Substitutions in a nanobody against a Geodermatophilus anti-anti-sigma factor

The starting design was a 123-residue nanobody (VHH) seated against a mostly helical patch of an anti-anti-sigma factor from Geodermatophilus. All complexes described here were modeled, and the binding outcomes are predictions drawn from them, not measurements.

Target sequence: MTRSPVPPHPPGAVWLEPGNGGVVLHLRGEVDAATVARWEQDRPSTGTDGTAQGVVVAVDASAAAFLNSTGVALLVRETDAHRRAGGRPELRNPSRAVLQVLRLTGMAGLFDVVTD

Starting nanobody: QVQLQESGGGLVQAGGSLRLSCTASGRTDSIFVMGWFRQAPGKEREFVATVNLGYGITDYADSVKGRFTISRDNAKNTVYLQMNSLKPEDTAVYYCAAVELSGGFNEDFKIYWGQGTQVTVSS

Residues are numbered sequentially along each chain, not by an antibody scheme. The nanobody's CDR2 lay along target residues 105 to 110, making contact through Asn52, Tyr55, Ile57 and Asp59. Phe32 and Val33 of CDR1 and Val99, Phe109 and Ile111 of CDR3 gathered around target Leu104 and Thr105, while framework Phe47 leaned on target Arg103. Each trial made substitutions in the template, the best nanobody so far, and was judged against it.

Trial 1, Asn52Arg + Phe109Leu, was predicted to be deleterious. In the template, Asn52 hydrogen-bonded to the backbone of target Thr105 and sat against Gly106, while binder Phe109 reached target Ser69, Val101 and Thr105. The variant could not be placed reliably. A long, charged arginine may have fit poorly so close to the target backbone, but either substitution could have been responsible.

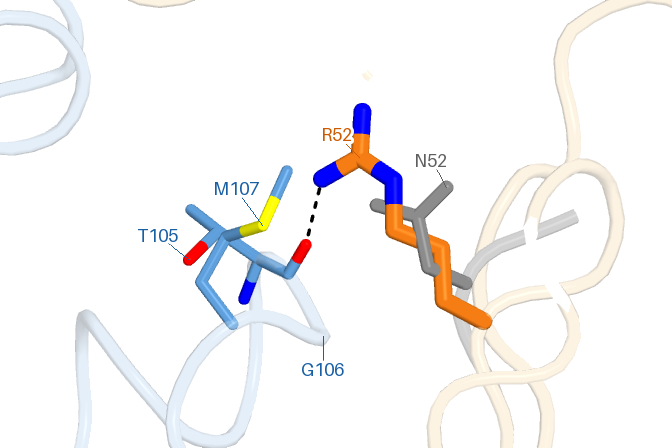
Asn52Arg beside target Thr105, Gly106 and Met107, with the old side chain gray, the new one orange and target residues blue. Throughout, dashed lines are the polar contacts of just the one model drawn; the description keeps to bonds found in a majority of the models.

In trial 2, Val99Phe was computed to be strongly unfavorable. CDR3 Val99 had rested against Leu104 on a target helix, and with phenylalanine no dependable binding mode emerged. Both side chains are hydrophobic, so the likely problem was size: a ring may not fit where valine did.

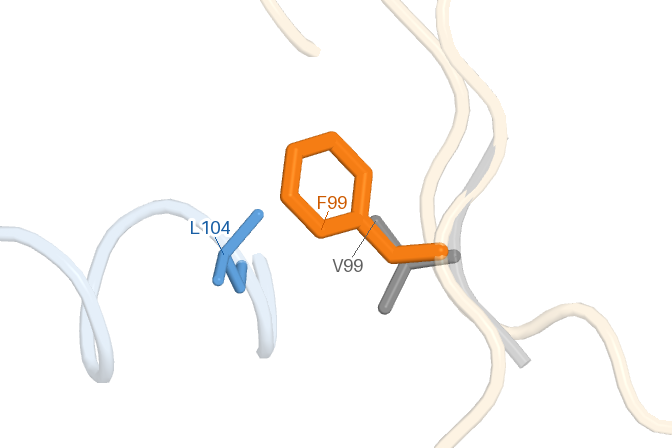
Val99Phe near target Leu104, with the variant overlaid on the template's pose.

Gly54Val + Ile111Val, in trial 3, was expected to enhance affinity. CDR2 position 54 made no lasting target contact before or after, and CDR3 Val111 met target Leu104 as the larger isoleucine had. These contacts did not explain the gain. Both substitutions entered the template, in which Asp59 now formed a salt bridge with target Arg103.

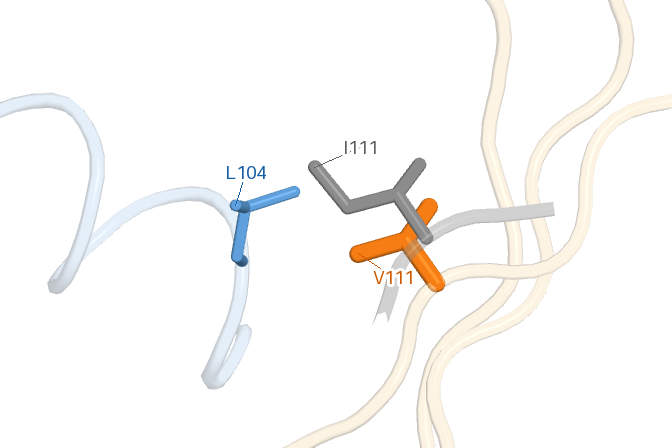
Ile111Val next to target Leu104.

Trial 4 introduced Asp59Tyr + Asn106Tyr, and the nanobody was much less likely to bind, by the model. Besides pairing with target Arg103, CDR2 Asp59 had lain against target Ala108 and Gly109, whereas CDR3 Asn106 only grazed target Ser69 and Thr70. No convincing complex was found. Tyrosine removed a charge at one site and added bulk at both, any of which might have mattered.

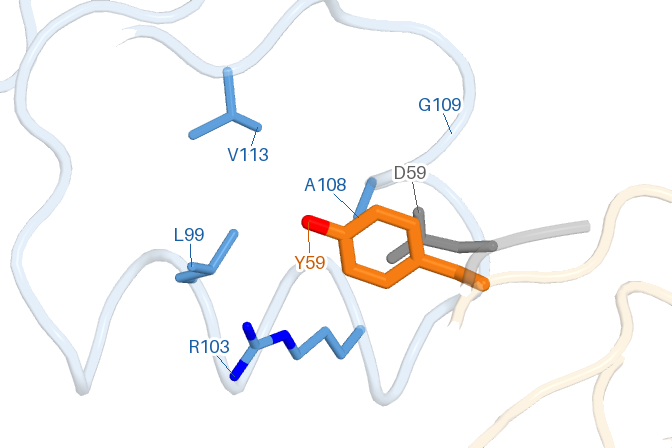
Asp59Tyr among target residues including Arg103, Ala108 and Gly109.

In trial 5, Asp59Glu + Asn106Tyr was predicted to be strongly deleterious. The binding orientation was again uncertain. Glutamate retained the charge that had paired with target Arg103, so an acid at binder position 59 was not enough. Its extra length may have fit badly, or Asn106Tyr, shared with the previous trial, may have harmed both variants.

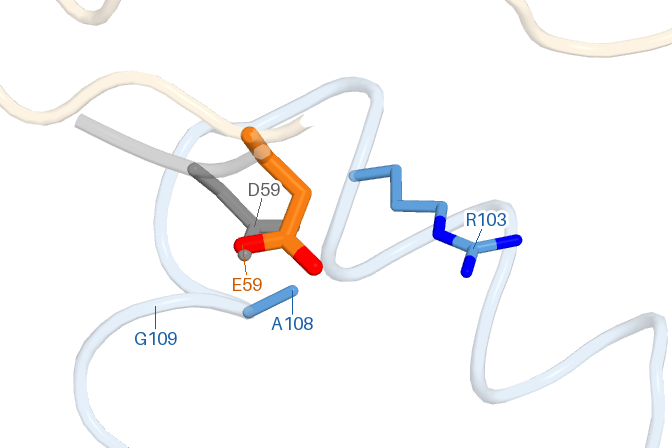
Asp59Glu with target Arg103, Ala108 and Gly109.

Trial 6 combined Asp59Leu + Val99Ile + Phe105Leu + Phe109Val and was expected to reduce affinity sharply. In CDR3, Phe105 had contacted target Ser69 and used its backbone to hydrogen-bond to Thr70, while binder Val99 and Phe109 together covered target Leu104 and Thr105. The variant had no trustworthy placement. It lost two rings and an acid while enlarging position 99, and these effects could not be separated.

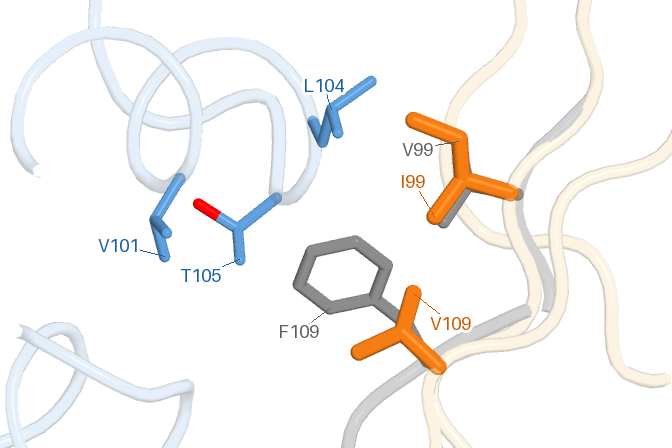
Phe109Val and Val99Ile near target Val101, Leu104 and Thr105, with the variant overlaid on the template's pose.

Phe32Tyr + Asn52Leu + Ile57Leu + Asp59Asn, in trial 7, was computed to be highly unfavorable. Binder Phe32 had touched target Thr105, and binder Ile57 had lain across target Gly109 and Leu110. The new contacts could not be established. Leucine cannot supply Asn52's side-chain hydrogen bond, nor asparagine Asp59's salt bridge, so weakened polar pairing in CDR2 was one possible cause, alongside altered shape.

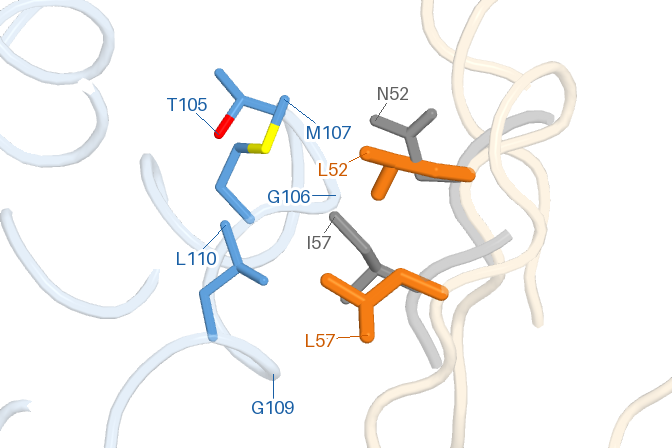
Ile57Leu and Asn52Leu near target Thr105, Gly106, Gly109 and Leu110, with the variant overlaid on the template's pose.

With Phe32His + Tyr55Thr + Ile57Leu + Val111Pro in trial 8, the nanobody was less likely to bind, by the model. Binder Leu57 still found nonpolar partners in target Met107 and Leu110. However, binder positions 32, 55 and 111 lost their respective contacts with target Thr105, Met107 and Leu104. Thinner hydrophobic coverage plausibly accounted for the decline.

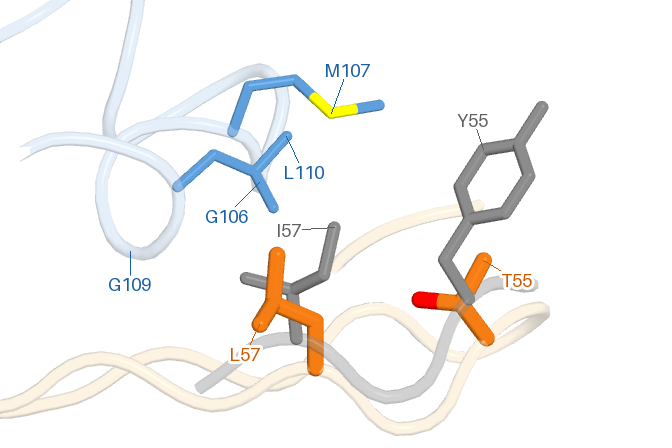
Ile57Leu and Tyr55Thr beside target Met107, Gly109 and Leu110.

Trial 9, Asn52His, was predicted to be beneficial. This CDR2 histidine stayed against Gly106, a target loop residue between helical stretches, but gave up the hydrogen bond to the backbone of target Thr105. That bond was evidently dispensable. A flat ring may suit the surface exposed by a glycine, although no new contact accounted for the gain. His52 was carried forward.

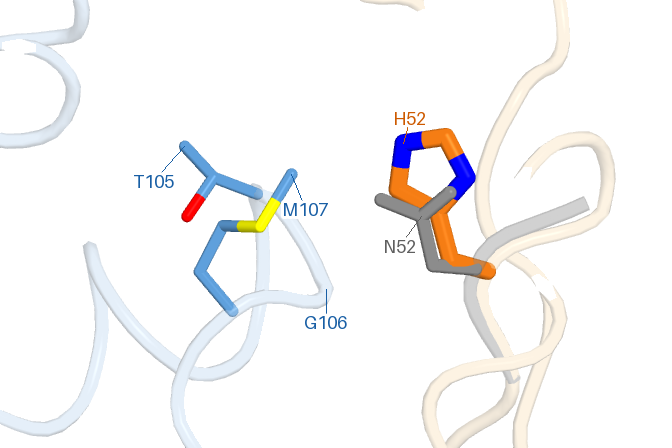
Asn52His beside target Thr105, Gly106 and Met107.

In trial 10, Tyr55Arg + Ile57Val + Asp59Glu + Leu101Ile was expected to reduce affinity greatly. Binder Tyr55 and Ile57 had both rested on target Met107, while CDR3 Leu101 only skimmed target Leu104 and Thr105. No clear docking arrangement resulted. Adding charge and trimming a side chain beside the methionine may have spoiled a hydrophobic patch, though lengthening Asp59 was also suspect.

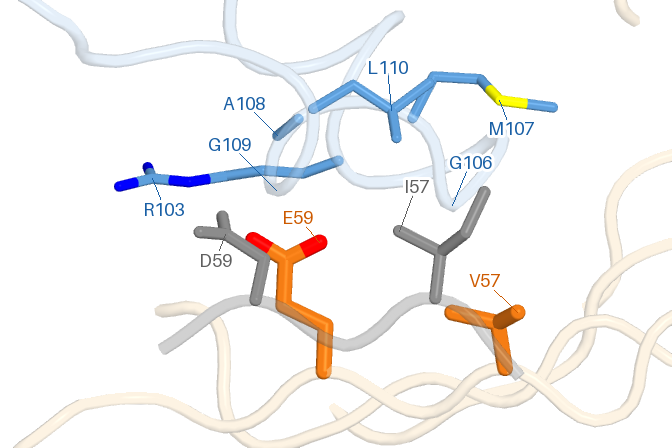
Asp59Glu and Ile57Val with target Arg103 and Gly106 through Leu110.

Trial 11, Asp29Phe + His52Asn + Thr58Ile + Phe109Leu, was predicted to be neutral. CDR1 position 29 remained without a lasting contact, and CDR2 position 58 still just brushed target Gly109. Binder Asn52 regained its hydrogen bond, and Leu109 met target Leu104 instead of Val101 and Thr105. The salt bridge from Asp59 to target Arg103 disappeared, suggesting it was not essential, though gains and losses may have canceled. The template was retained.

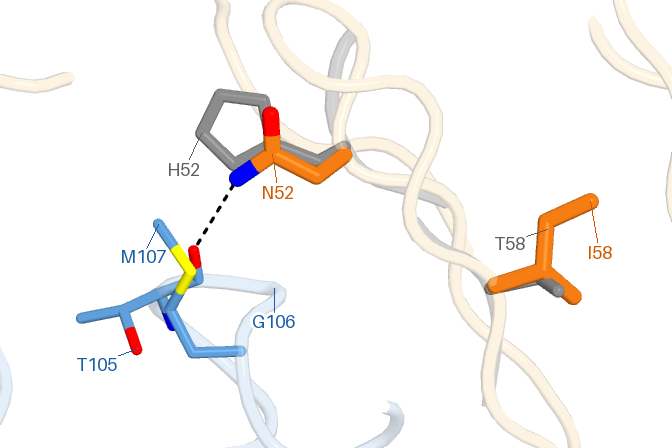
His52Asn and Thr58Ile shown with target Thr105, Gly106 and Met107.

Ile57Pro + Glu107Leu was computed to be very unfavorable in trial 12. Binder Ile57 had spanned target Met107, Gly109 and Leu110, and CDR3 Glu107 had hydrogen-bonded to Asn68 in a target loop. The variant's position was unresolved. Proline could have distorted CDR2, and a leucine side chain cannot hydrogen-bond, so either site might have suffered.

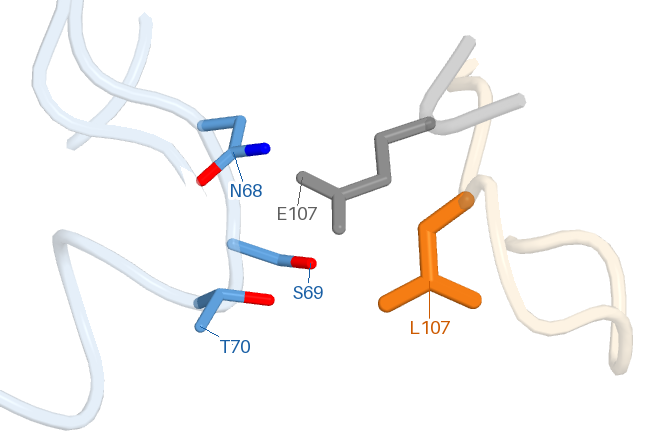
Glu107Leu near target Asn68, Ser69 and Thr70, with the variant overlaid on the template's pose.

Trial 13 paired Val33Tyr + Asp59Asn, leaving the nanobody far less likely to bind, by the model. CDR1 Val33 had nestled against target Thr105 and Gly106, where a tyrosine might have been too large. No credible complex was available to check this, and the amide replacing Asp59 near target Arg103 could also have contributed.

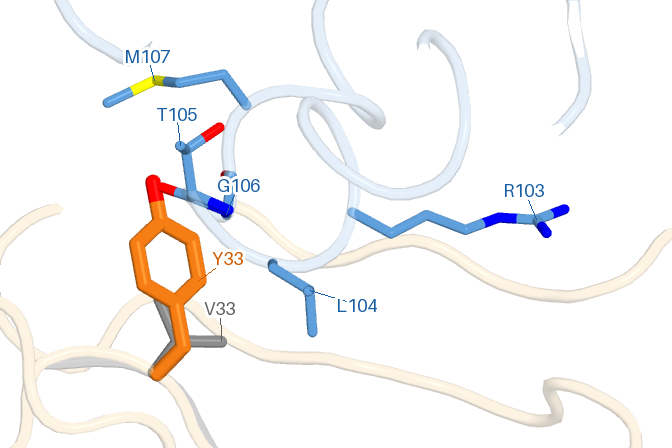
Val33Tyr near target Arg103 through Met107, with the variant overlaid on the template's pose.

In trial 14, Tyr55His + Phe109Asp was predicted to be severely deleterious. Binder His55 kept only a glancing contact with target Met107, and binder Asp109 lost the phenylalanine's hold on target Val101 and Thr105. Both substitutions put smaller, more polar groups opposite largely nonpolar surfaces, which probably left those surfaces poorly covered.

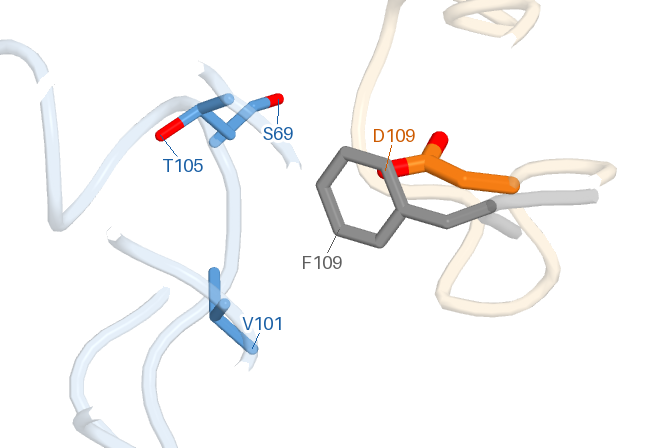
Phe109Asp with target Ser69, Val101 and Thr105.

Asn106Phe alone, in trial 15, was expected to leave affinity about unchanged. CDR3 Asn106 had no persistent partner in this template, whereas the phenylalanine reached target Leu67, Asn68 and Val101. A ring could therefore be accommodated here, but added contacts did not guarantee improvement, and the template stayed as it was.

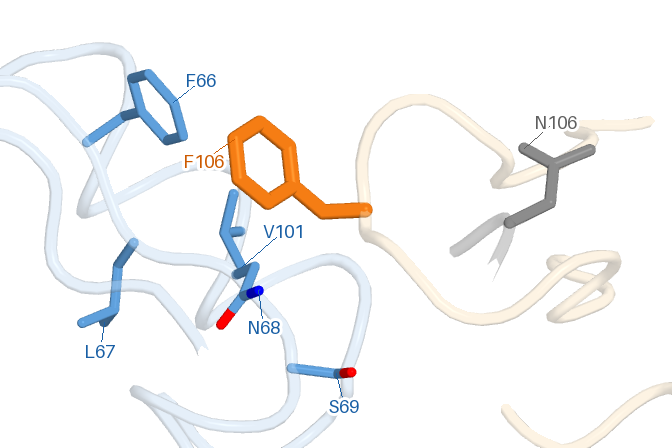
Asn106Phe near target Leu67, Asn68 and Val101, with the template overlaid on the variant's pose.

Trial 16, Phe32Arg + Asn106Phe + Asp108Asn + Phe109Arg, was computed to be favorable. Binder Phe106 now covered target Val101, Leu104 and Thr105, and its backbone hydrogen-bonded to target Ser69. It appeared to take over the patch vacated by Phe109, whose arginine replacement only brushed target Leu104. Binder positions 32 and 108 had no stable contacts before or after, and Val111 lost touch with target Leu104. Since Asn106Phe alone had been neutral, the gain could be assigned only to the set, and all four entered the template.

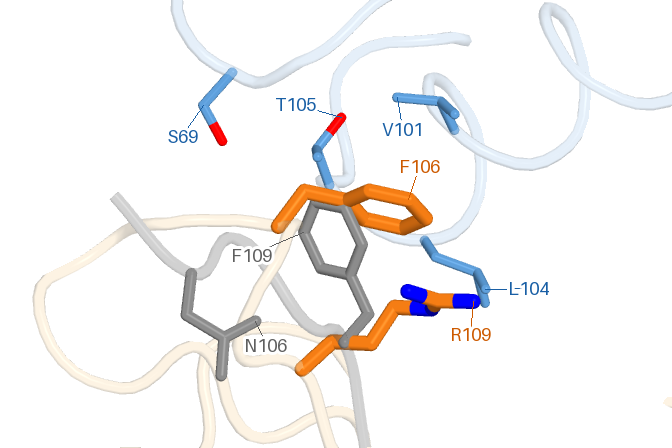
Asn106Phe and Phe109Arg near target Ser69, Val101, Leu104 and Thr105, with the previous template overlaid on the variant's pose.

In trial 17, Tyr55Val + Asp59Leu + Val99Gly + Glu107Met was expected to reduce affinity substantially. Binder Glu107 had hydrogen-bonded to target Asn68 and Ser69, a role methionine fills poorly. Shrinking binder Tyr55 and Val99 presumably uncovered target Met107 and Leu104, while Leu59 changed the surface facing target Ala108 and Gly109. The complex could not be modeled with confidence, and no single cause stood out.

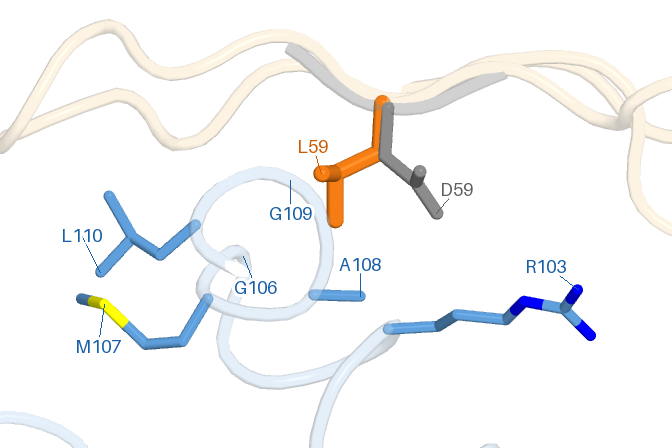
Asp59Leu near target Arg103, Ala108 and Gly109, with the variant overlaid on the template's pose.

The best design overall came from trial 16 and carried Phe32Arg + Asn52His + Gly54Val + Asn106Phe + Asp108Asn + Phe109Arg + Ile111Val. It was predicted to be far more likely to bind than the starting nanobody, with moderate confidence in its modeled interface.

Final nanobody: QVQLQESGGGLVQAGGSLRLSCTASGRTDSIRVMGWFRQAPGKEREFVATVHLVYGITDYADSVKGRFTISRDNAKNTVYLQMNSLKPEDTAVYYCAAVELSGGFFENRKVYWGQGTQVTVSS

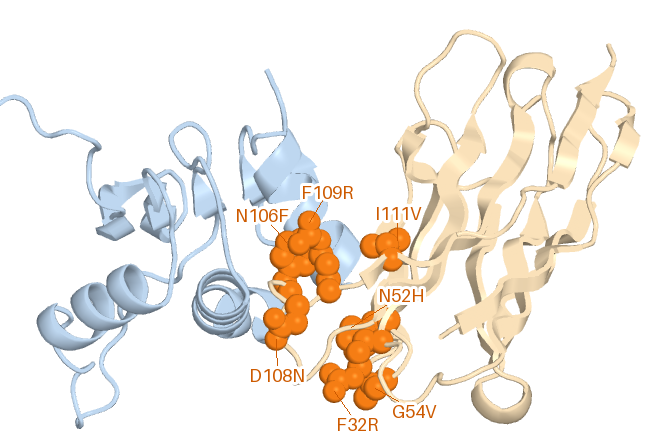
The final complex, with the target pale blue, the nanobody pale orange and side chains that differ from the start as orange spheres.

Against this target, the predictions favored closely fitted hydrophobic cover over Val101, Leu104 and Thr105, supplied by the binder's compact Val33 and Val99 and a large nonpolar CDR3 residue at position 106 or 109. In CDR2, they favored histidine at 52 against target Gly106, tyrosine at 55 and isoleucine at 57 over the target's Met107 and Leu110 patch, and aspartate at 59 beside target Ala108 and Gly109. Binder Glu107 provided polar partners for target Asn68 and Ser69, framework Phe47 rested on target Arg103, and framework Glu44 formed a salt bridge with target Arg96.

The clearest thing to avoid, by the model, was a bulky ring at binder position 99. The predictions also disfavored variants with tyrosine at 33, smaller or charged residues at 55, proline at 57, nonpolar residues at 107 or aspartate at 109, although these appeared only in combinations. Every variant that replaced Asp59 fared far worse, but it was never changed alone and its salt bridge was absent from the final model, so the case for keeping the aspartate was stronger than any one explanation for it.